# Mutating an antibody Fv against a molybdopterin synthase sulfur carrier subunit

How can antibody loops cover a strand surface rich in hydrophobic side chains while also satisfying the charged and polar groups around it? That is the problem posed by this site on the molybdopterin synthase sulfur carrier subunit from Bacteroidota.

Target sequence: MDVILFGISREIVGMKKLTISTAENIQTVGALKQWMKQKYPQIEKLNSLAVAVDSEYADDDQTLVDENEVAIIPPVSGG

Starting Fv: VH: EVKLVESGGGLVQPGGSLRLSCATSGFSYSHMIEAWVRQPPGKALEWLAFILMMKGFYTTDYSASVKGRFTISRDNSQSILYLQMNTLRAEDSATYYCARVEDFSGGDSYWGQGTLVTVSA VL: QVLMTQTPLSLPVSLGDQASISCRSSQSDEDSGGGDELEWYLQKPGQSPKLLIYKTSKRASGVPDRFSGSGSGTDFTLKISRVEAEDLGVYYCFQDGPTGYTFGGGTKLEIK

A model of the two together, with the target as the first chain:
């Protein structure tokens, strides 16, 4: 599963696009957020994250499949 | 029909300020990926800035050439993208385009017709 | 500091010829997960740019199949299998590269 990163999340992860192995068994947006926070602890310092799936905002319970295009949009300070 | 229209270009002195507007219409507003790109006469395109907005979240990014001098912003109630340009220099003289990208991976894009900015004494 | 170098700067062709345009990045972005985000634009005289190719090889909506993109790492190519009069203009590559978003310097396609 490929995850596109923007803004501060790109800086924290050090990648423009993160490829997550199918062995991680990430099945929902919420599971992805938890995996990200565990793998990259500095992500927890952000107030919140938005996730887009196939160019649409996605709630935590939305199911993920390998064909999805996933993007992380970090919060904006002072926004 | 999808449409972008830039305005606000003109003649300005070095050190001056100018705000460009880009009226957008005909788009879905579930997310917005919008950018400013400039082109000096007879020269290559130069990307300047983008704004990405979705559900109250947003992020911006700037090229090194304009960071600290230019600010991208959007008024969603009016569907207008802005570029505030401060501390203008002769090398900022160009046609300025706004653009909108429909997919996060850059699939479909739409461009305005451009507005000319001339920085000269 | 990433430079996107396009060659040739000018490409005169006859109608029906194959054309090939090169775009080279001074740094690879494969180490940051990139390498497939290169785009090609056509700017016809007096017009705004139009997207032709995204993700290195995917044609944008309405783009004829005579346009094809390829490449990886630092080297990318746009090919036009049979040049038509409507293909005149300046071609730009564009990448979200290792140090930011960058256009190439442009390649002017001219019909003899």
């Amino acid at each position: 599963m490929d995850v596109i990163l923007f803004g501060i999340s790109r800086e924290i992860v050090g990648m423009k696009k993160l490829t997550i192995s199918t062995a991680e068994n990430i099945q929902t947006v919420g599971a992805l957020k938890q995996w990200m926070k565990q793998k990259y602890p500095q992500i927890e310092k952000l107030n919140s994250l938005a996730v887009a799936v196939d160019s649409e905002y996605a709630d935590d319970d939305q199911t993920l499949v390998d064909e999805n295009e996933v993007a992380i949009i970090p919060p904006v300070s002072g926004g | 029909e999808v449409k972008l229209v830039e305005s606000g270009g003109g003649l300005v002195q070095p050190g001056g300020s100018l705000r460009l507007s880009c009226a957008t219409s005909g788009f879905s507003y579930s997310h917005m990926i919008e950018a400013w790109v400039r082109q000096p006469p007879g020269k290559a395109l130069e990307w300047l800035a983008f704004i990405l907005m979705m559900k109250g979240f947003y992020t911006t990014d700037y090229s090194a050439s304009v960071k600290g001098r230019f600010t991208i912003s959007r008024d969603n109630s009016q569907s207008i993208l802005y570029l505030q340009m401060n501390t203008l220099r002769a090398e900022d003289s160009a046609t300025y385009y706004c653009a909108r990208v429909e997919d996060f991976s850059g699939g479909d894009s739409y461009w305005g017709q451009g507005t000319l900015v001339t920085v000269s004494a | 500091q990433v430079l996107m170098t396009q060659t040739p700067l000018s490409l005169p062709v006859s109608l029906g010829d194959q054309a090939s345009i090169s775009c080279r990045s001074s740094q690879s972005d494969e180490d940051s997960g990139g390498g497939d985000e290169l785009e090609w634009y056509l700017q016809k005289p007096g017009q705004s740019p139009k997207l032709l190719i995204y993700k290195t090889s995917k044609r944008a909506s309405g783009v004829p199949d005579r346009f094809s993109g390829s490449g990886s790492g630092t080297d990318f190519t746009l090919k036009i299998s049979r040049v038509e009069a409507e293909d005149l203009g300046v071609y730009y590559c564009f990448q979200d590269g290792p140090t930011g978003y960058t256009f190439g310097g442009g390649t002017k396609l001219e019909i003899k």

All structures and outcomes here are computed, with each effect judged by comparing modelled interfaces, so none is measured. Numbering runs sequentially along each chain. Binder residues carry the label VH or VL, and each variant is compared with the parent, the best design so far.

At the start, CDR-H2 and CDR-H3 cover target Phe6, Ala52 and Ile73. Acidic VL residues pair with target Arg10, Lys16 and Lys17.

## VH p.Ser105Tyr; VL p.Asp29Leu, p.Gly97Thr

Q: What do larger side chains do in CDR-H3, CDR-L1 and CDR-L3?

A: Predicted binding is about the same, and the parent stays. VH Tyr105 trades serine's hydrogen bond to target Glu69 for packing on Ile4 and Glu69 and a bond to the Val70 backbone. VL Leu29 loses the salt bridge to target Lys16, which VL position 97 only grazes either way. Gains and losses may cancel.

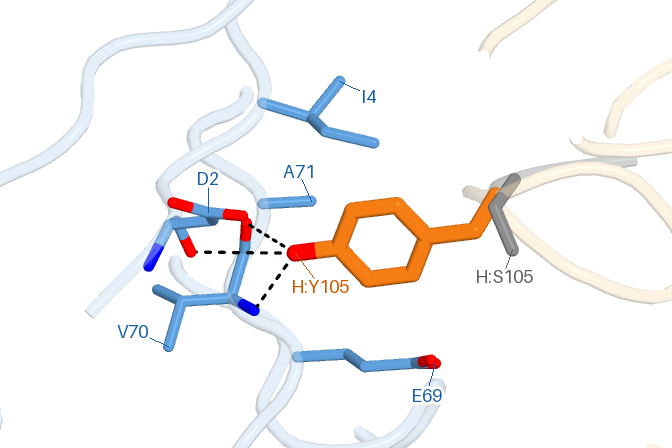
VH p.Ser105Tyr near target Ile4, Glu69 and Val70, with the old side chain gray, the new one orange and target residues blue. In every panel, a dashed line is a polar contact in that particular model; a bond that most other predictions lack is treated as absent in the text.

## VH p.Lys55Gly, p.Tyr58Ser, p.Phe104Ile

Q: What if CDR-H2 and CDR-H3 side chains shrink?

A: Predicted binding hardly changes, so the parent remains. VH Gly55 and Ser58 give up packing on target Tyr57 and Val76, respectively. VH Ile104 leaves target Ala52 and Ile73, keeps Phe6 and Ala71, and adds Ile4 and a backbone hydrogen bond to Ser55, possibly offsetting those losses.

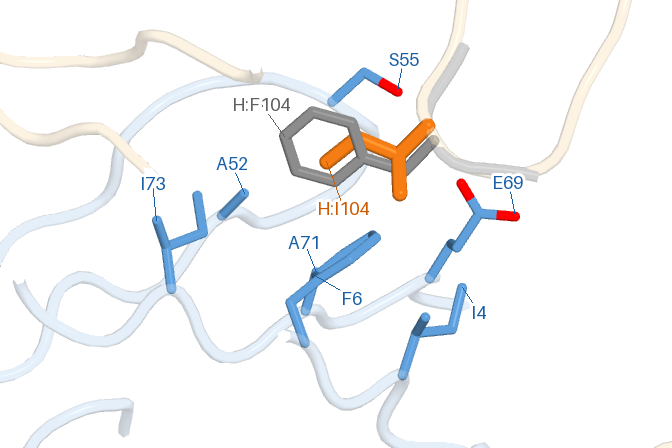
VH p.Phe104Ile near target Ile4, Phe6 and Ser55.

## VH p.Met54Ala, p.Asp103Ser; VL p.Ser32Pro

Q: How does trimming CDR-H2 and CDR-H3 combine with a CDR-L1 proline?

A: The variant is predicted to bind more weakly and is dropped. Its pose is uncertain, but the parent offers clues. Alanine may be too short to replace VH Met54 against target Ala50, Ala52, Tyr57 and Ile73. Proline could disturb the backbone hydrogen bond between VL Ser32 and target Lys16. VH Asp103 only brushes target Ser55.

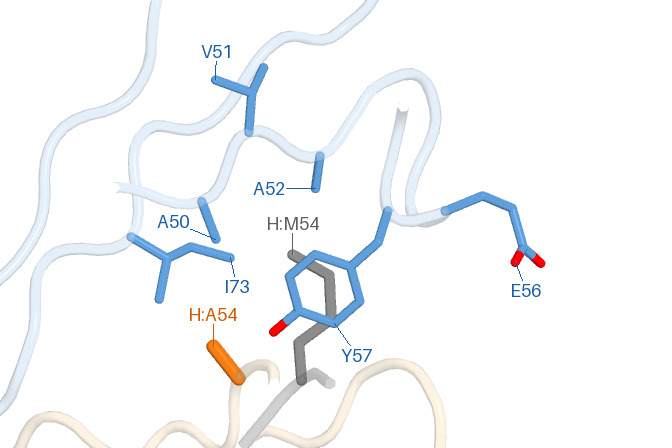
VH p.Met54Ala near target Ala52, Tyr57 and Ile73.

## VH p.Ser30Tyr, p.Leu52Pro, p.Thr59Ala

Q: What follows from tyrosine in CDR-H1 with proline and alanine in CDR-H2?

A: Predicted binding is far weaker, and no reliable pose emerges. In the parent, VH Ser30 hydrogen-bonds to target Glu56, VH Leu52 rests on target Phe6 and Ile73, and VH Thr59 lies at the edge of contact. Proline might distort CDR-H2, though the effects cannot be separated.

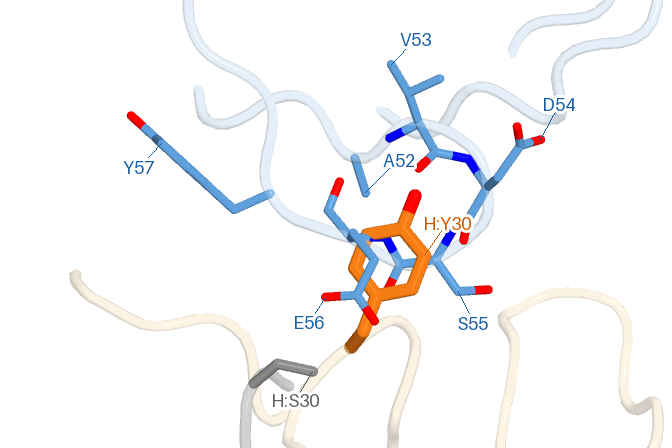
VH p.Ser30Tyr, overlaid on the parent's pose, near target Ser55, Glu56 and Tyr57.

## VH p.Thr59Leu; VL p.Gly33Phe

Q: What does hydrophobic bulk do at these CDR-H2 and CDR-L1 positions?

A: The variant is predicted to bind much more weakly, with its placement unresolved. In the parent, VH Thr59 skims target Phe6 and Gly7, and VL Gly33 skims target Met15 and Lys17. Such light contacts explain little; crowding or lost glycine flexibility may matter.

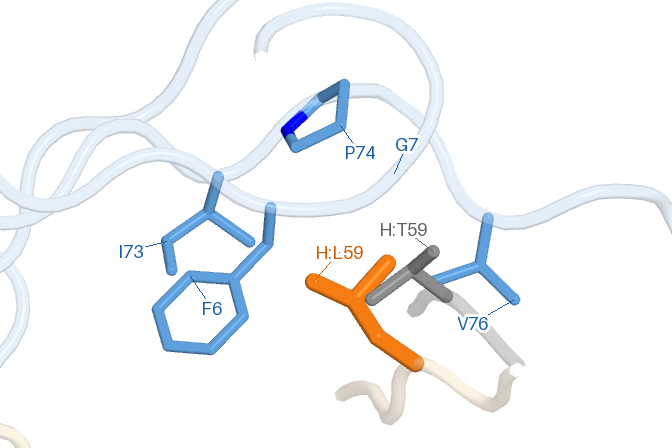
VH p.Thr59Leu near target Phe6, Gly7 and Pro74.

## VH p.Asp103Ser, p.Phe104Ile

Q: How do these CDR-H3 neighbors behave together?

A: Predicted binding is stronger, and this becomes the parent. VH Ile104 again exchanges target Ala52 and Ile73 for Ile4 and Ser55, including the backbone hydrogen bond. VH position 103 still only brushes target Ser55, but shedding its charge may help near target Asp54 and Glu56. Elsewhere, VH Thr59 settles onto target Phe6, and target Glu69 gains a backbone bond from VH Ser105 while losing its salt bridge with VL Lys55.

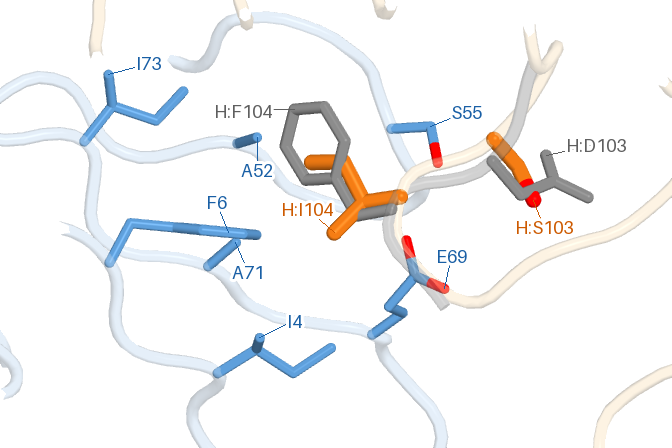
VH p.Phe104Ile and p.Asp103Ser near target Ile4, Phe6 and Ser55.

## VH p.Leu52Ser, p.Ile104Tyr

Q: What if hydroxyl-bearing residues replace aliphatic ones in CDR-H2 and CDR-H3?

A: Much weaker binding is predicted, without a dependable pose. Both parent residues lie against target Phe6. Serine probably offers too little hydrophobic surface, while tyrosine may bring a hydroxyl into nonpolar surroundings.

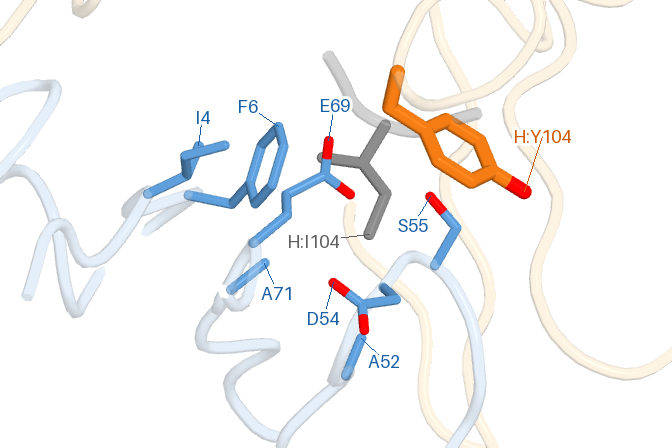
VH p.Ile104Tyr, overlaid on the parent's pose, near target Ile4, Phe6 and Ala71.

## VH p.Phe57Tyr, p.Ile104Leu; VL p.Ser32Ala

Q: How do conservative mutations in CDR-H2, CDR-H3 and CDR-L1 fare?

A: Predicted binding is weaker, so the parent stays. VH Tyr57 keeps target Ser48, Leu49 and Ala50 but loses Pro75. VH Leu104 keeps target Phe6 and Ser55 but loses Ile4 and Ala71, suggesting that branching matters. VL Ala32 lacks serine's packing and backbone bond with target Lys16.

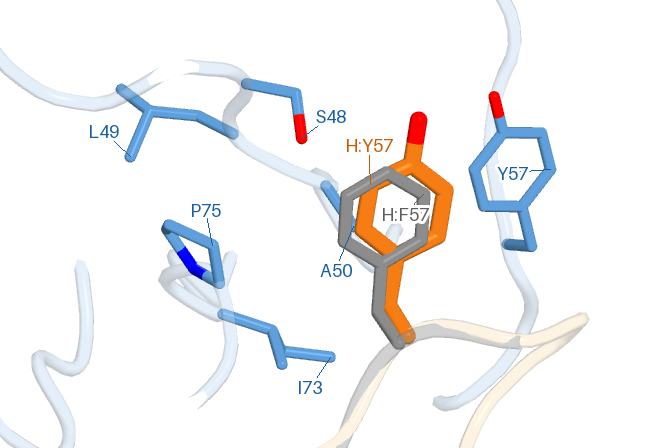
VH p.Phe57Tyr near target Ser48, Ala50 and Pro75.

## VH p.Met54Phe, p.Tyr58Phe; VL p.Ser32Trp

Q: What comes of these aromatic replacements in CDR-H2 and CDR-L1?

A: The variant is predicted to bind far more weakly, and its geometry is uncertain. Rigid rings may fit poorly where flexible VH Met54 meets target Tyr57 and Ile73, or where small VL Ser32 meets target Lys16. VH position 58, beside target Val76, loses only a hydroxyl.

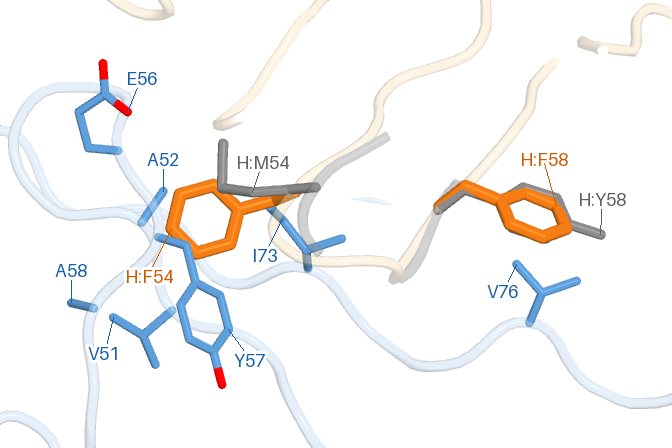
VH p.Met54Phe and p.Tyr58Phe, overlaid on the parent's pose, near target Tyr57, Ile73 and Val76.

## VH p.Tyr58Phe, p.Thr59Lys, p.Ser105Gly

Q: What if phenylalanine and lysine enter CDR-H2 while CDR-H3 takes glycine?

A: Predicted binding is much weaker, with no trustworthy pose. Lysine would put a charge where VH Thr59 touches target Phe6, and glycine removes the VH Ser105 hydroxyl that bonds to target Glu69. Either seems more disruptive than VH Phe58.

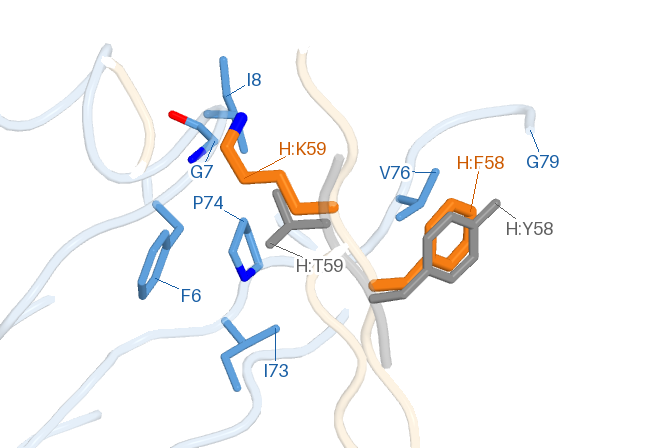
VH p.Tyr58Phe and p.Thr59Lys, overlaid on the parent's pose, near target Phe6, Gly7 and Val76.

## VH p.Lys55Leu, p.Ile104Arg

Q: What happens when a positive charge moves from CDR-H2 to CDR-H3?

A: Far weaker binding is predicted, and the pose is unsettled. Leucine could plausibly pack on target Tyr57 as VH Lys55 does. Arginine is the likelier problem, since VH Ile104 sits against nonpolar target Ile4, Phe6 and Ala71.

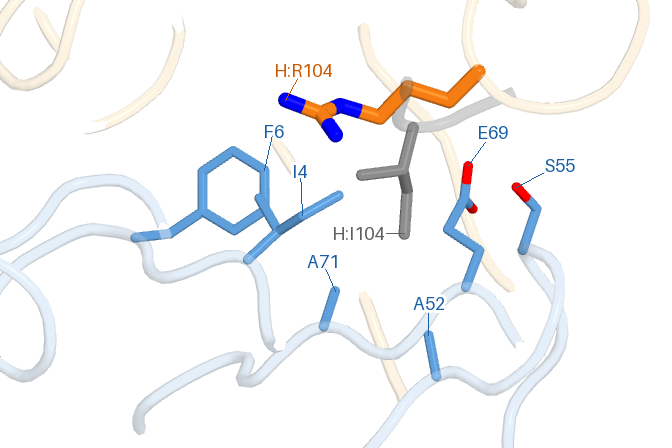
VH p.Ile104Arg, overlaid on the parent's pose, near target Ile4, Phe6 and Ala71.

## VH p.Thr59Gln; VL p.Asp29His, p.Asp96Trp

Q: How does CDR-H2 glutamine combine with replacing aspartates in CDR-L1 and CDR-L3?

A: The variant is predicted to bind much more weakly, with no clear placement. It removes the charges with which VL Asp29 pairs with target Lys16, and VL Asp96 with target Arg10 and Lys16. Glutamine may also be too long for the spot beside target Phe6.

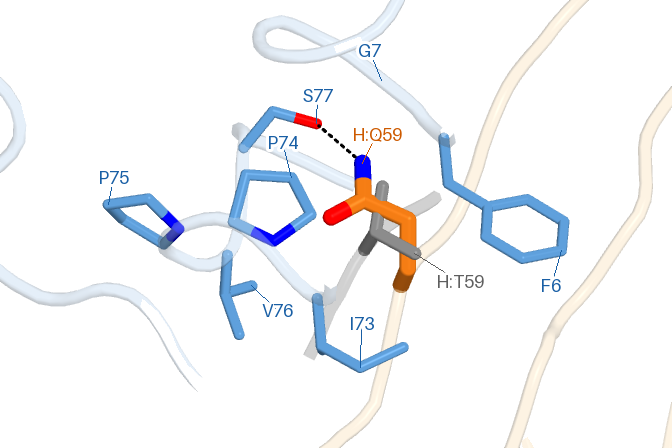
VH p.Thr59Gln near target Phe6, Gly7 and Ser77.

## VH p.Ser30Thr, p.Ile104His; VL p.Gly33Arg

Q: What do these polar replacements do in CDR-H1, CDR-H3 and CDR-L1?

A: Predicted binding is far weaker, and the pose is doubtful. Threonine retains the hydroxyl that VH Ser30 offers target Glu56. Histidine may suit the nonpolar surroundings of VH Ile104 poorly, and VL Arg33 could repel target Lys17.

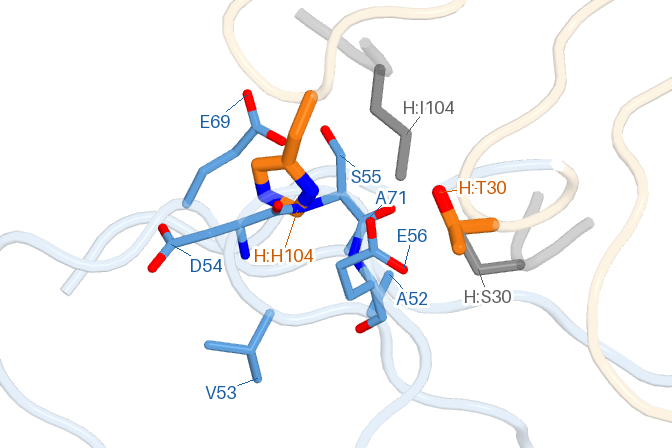
VH p.Ile104His and p.Ser30Thr, overlaid on the parent's pose, near target Ser55, Glu56 and Ala71.

## VH p.Tyr29Lys, p.Leu52Thr, p.Met54Val

Q: How does CDR-H1 lysine work with short, branched CDR-H2 residues?

A: The variant is predicted to bind more tightly and becomes the parent. VH Lys29 packs on target Ser55, where tyrosine made no lasting contact. VH Thr52 keeps target Phe6 but loses Ile73, while VH Val54 keeps target Tyr57 and Ile73 but loses Ala52 and Glu56. VH Ser30 gains hydrogen bonds involving the backbone along target Ser55 to Tyr57, although VH Ile104 leaves target Phe6. Smaller CDR-H2 residues may let CDR-H1 settle closer.

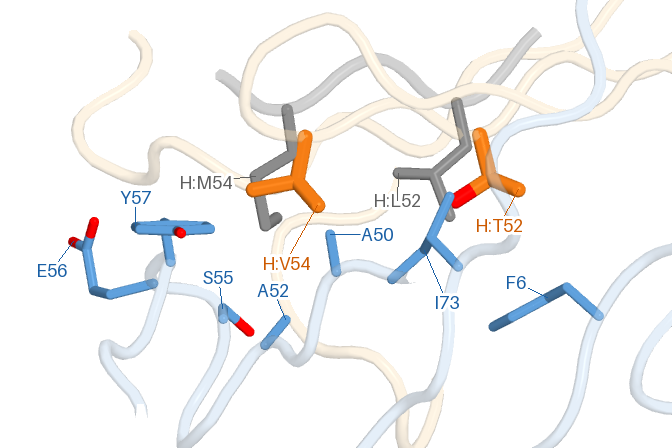
VH p.Met54Val and p.Leu52Thr near target Phe6, Tyr57 and Ile73.

## VH p.His31Phe; VL p.Asp31Tyr, p.Glu37Asp

Q: What do aromatics in CDR-H1 and CDR-L1 do alongside a shorter CDR-L1 acid?

A: Predicted binding is stronger, and all three mutations carry forward. VH Phe31 keeps histidine's contacts with target Ala52, Ser55 and Ile73 and adds Phe6, plausibly filling the hydrophobic patch better. VH Ile33 also reaches target Phe6 as VH Phe50 withdraws. The salt bridge from VL position 37 shifts from target Lys17 to Lys16. VL Tyr31 makes no persistent contact.

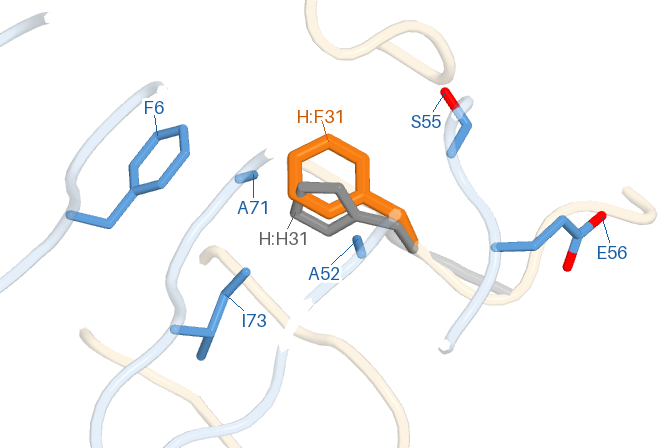
VH p.His31Phe near target Phe6, Ala52 and Ile73.

## VH p.Ser30Tyr, p.Tyr58Phe; VL p.Asp96Phe

Q: How do these rings fare in CDR-H1, CDR-H2 and CDR-L3?

A: Predicted binding is essentially unchanged, and the parent is kept. VH Tyr30 loses serine's hydrogen bonds, while VH Phe58 still meets target Val76. VL Phe96 packs on target Arg10 and Lys16 without the salt bridge. Added CDR-H2 packing may compensate, so these particular polar contacts appear replaceable.

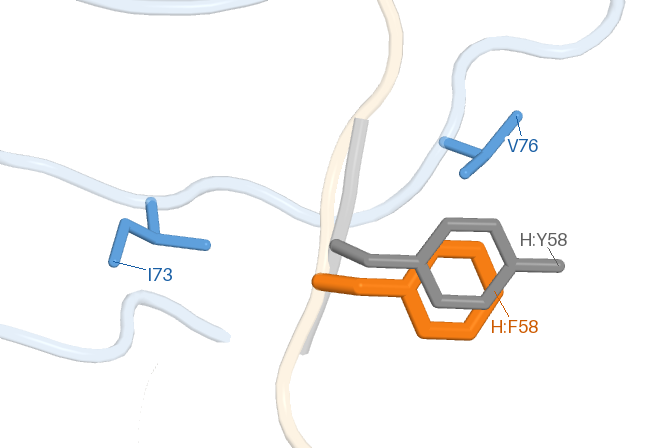
VH p.Tyr58Phe near target Ile73 and Val76.

## VH p.Thr59Ser; VL p.Gly33Pro, p.Asp36Ser

Q: What follows from serines in CDR-H2 and CDR-L1, plus a CDR-L1 proline?

A: The variant is predicted to bind more weakly and is set aside. VH Ser59 loses threonine's packing on target Phe6 and Gly7 and its hydrogen bond to Ser77. VL Ser36 forfeits the salt bridge with target Lys17. VL Pro33 may reshape its loop, as VL Ser32 loses its backbone bond to target Lys16.

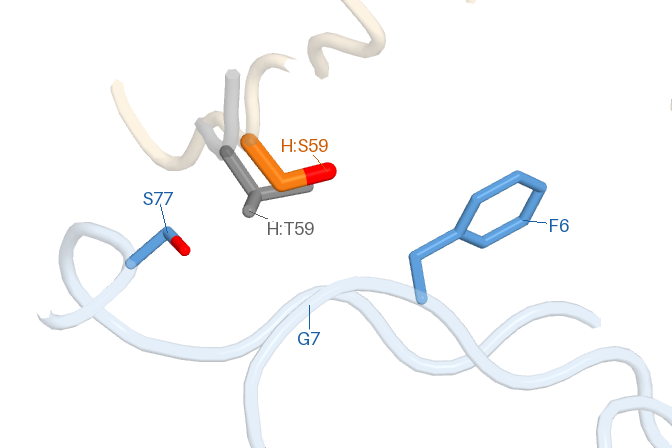
VH p.Thr59Ser near target Phe6, Gly7 and Ser77.

## The best design and what the target favors

The best design carries VH p.Tyr29Lys, p.His31Phe, p.Leu52Thr, p.Met54Val, p.Asp103Ser and p.Phe104Ile, with VL p.Asp31Tyr and p.Glu37Asp. It is predicted to bind far more tightly than the starting Fv, with a confidently modelled interface.

Final Fv: VH: EVKLVESGGGLVQPGGSLRLSCATSGFSKSFMIEAWVRQPPGKALEWLAFITMVKGFYTTDYSASVKGRFTISRDNSQSILYLQMNTLRAEDSATYYCARVESISGGDSYWGQGTLVTVSA VL: QVLMTQTPLSLPVSLGDQASISCRSSQSDEYSGGGDDLEWYLQKPGQSPKLLIYKTSKRASGVPDRFSGSGSGTDFTLKISRVEAEDLGVYYCFQDGPTGYTFGGGTKLEIK

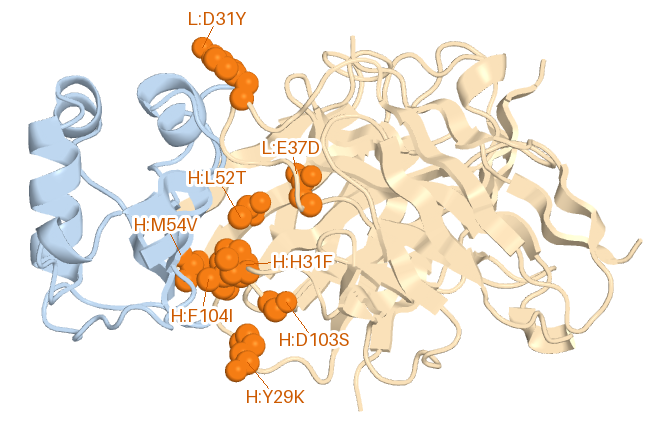
The final complex, with the target pale blue, the binder pale orange and side chains that differ from the start shown as orange spheres.

The predictions favor closely fitted hydrophobic cover over target Ile4, Phe6, Ala52 and Ile73: phenylalanine at VH 31, and branched threonine, valine and isoleucine at VH 52, 54 and 104. VH Phe57 extends that cover to target Ala50 and Pro75.

Around the patch, the modelled interface uses hydroxyls at VH 30, 59 and 105 for target Glu56, Ser77 and Glu69, and backbone hydrogen bonds to target Ser55. Aspartates at VL 29, 36, 37 and 96 meet target Arg10, Lys16 and Lys17, though VL 29 and 96 tolerate some replacements.

The predictions argue against polar or charged residues at VH 104 and against replacing VH Thr59, VL Ser32 or VL Gly33. Because every variant combines mutations, these preferences remain inferences.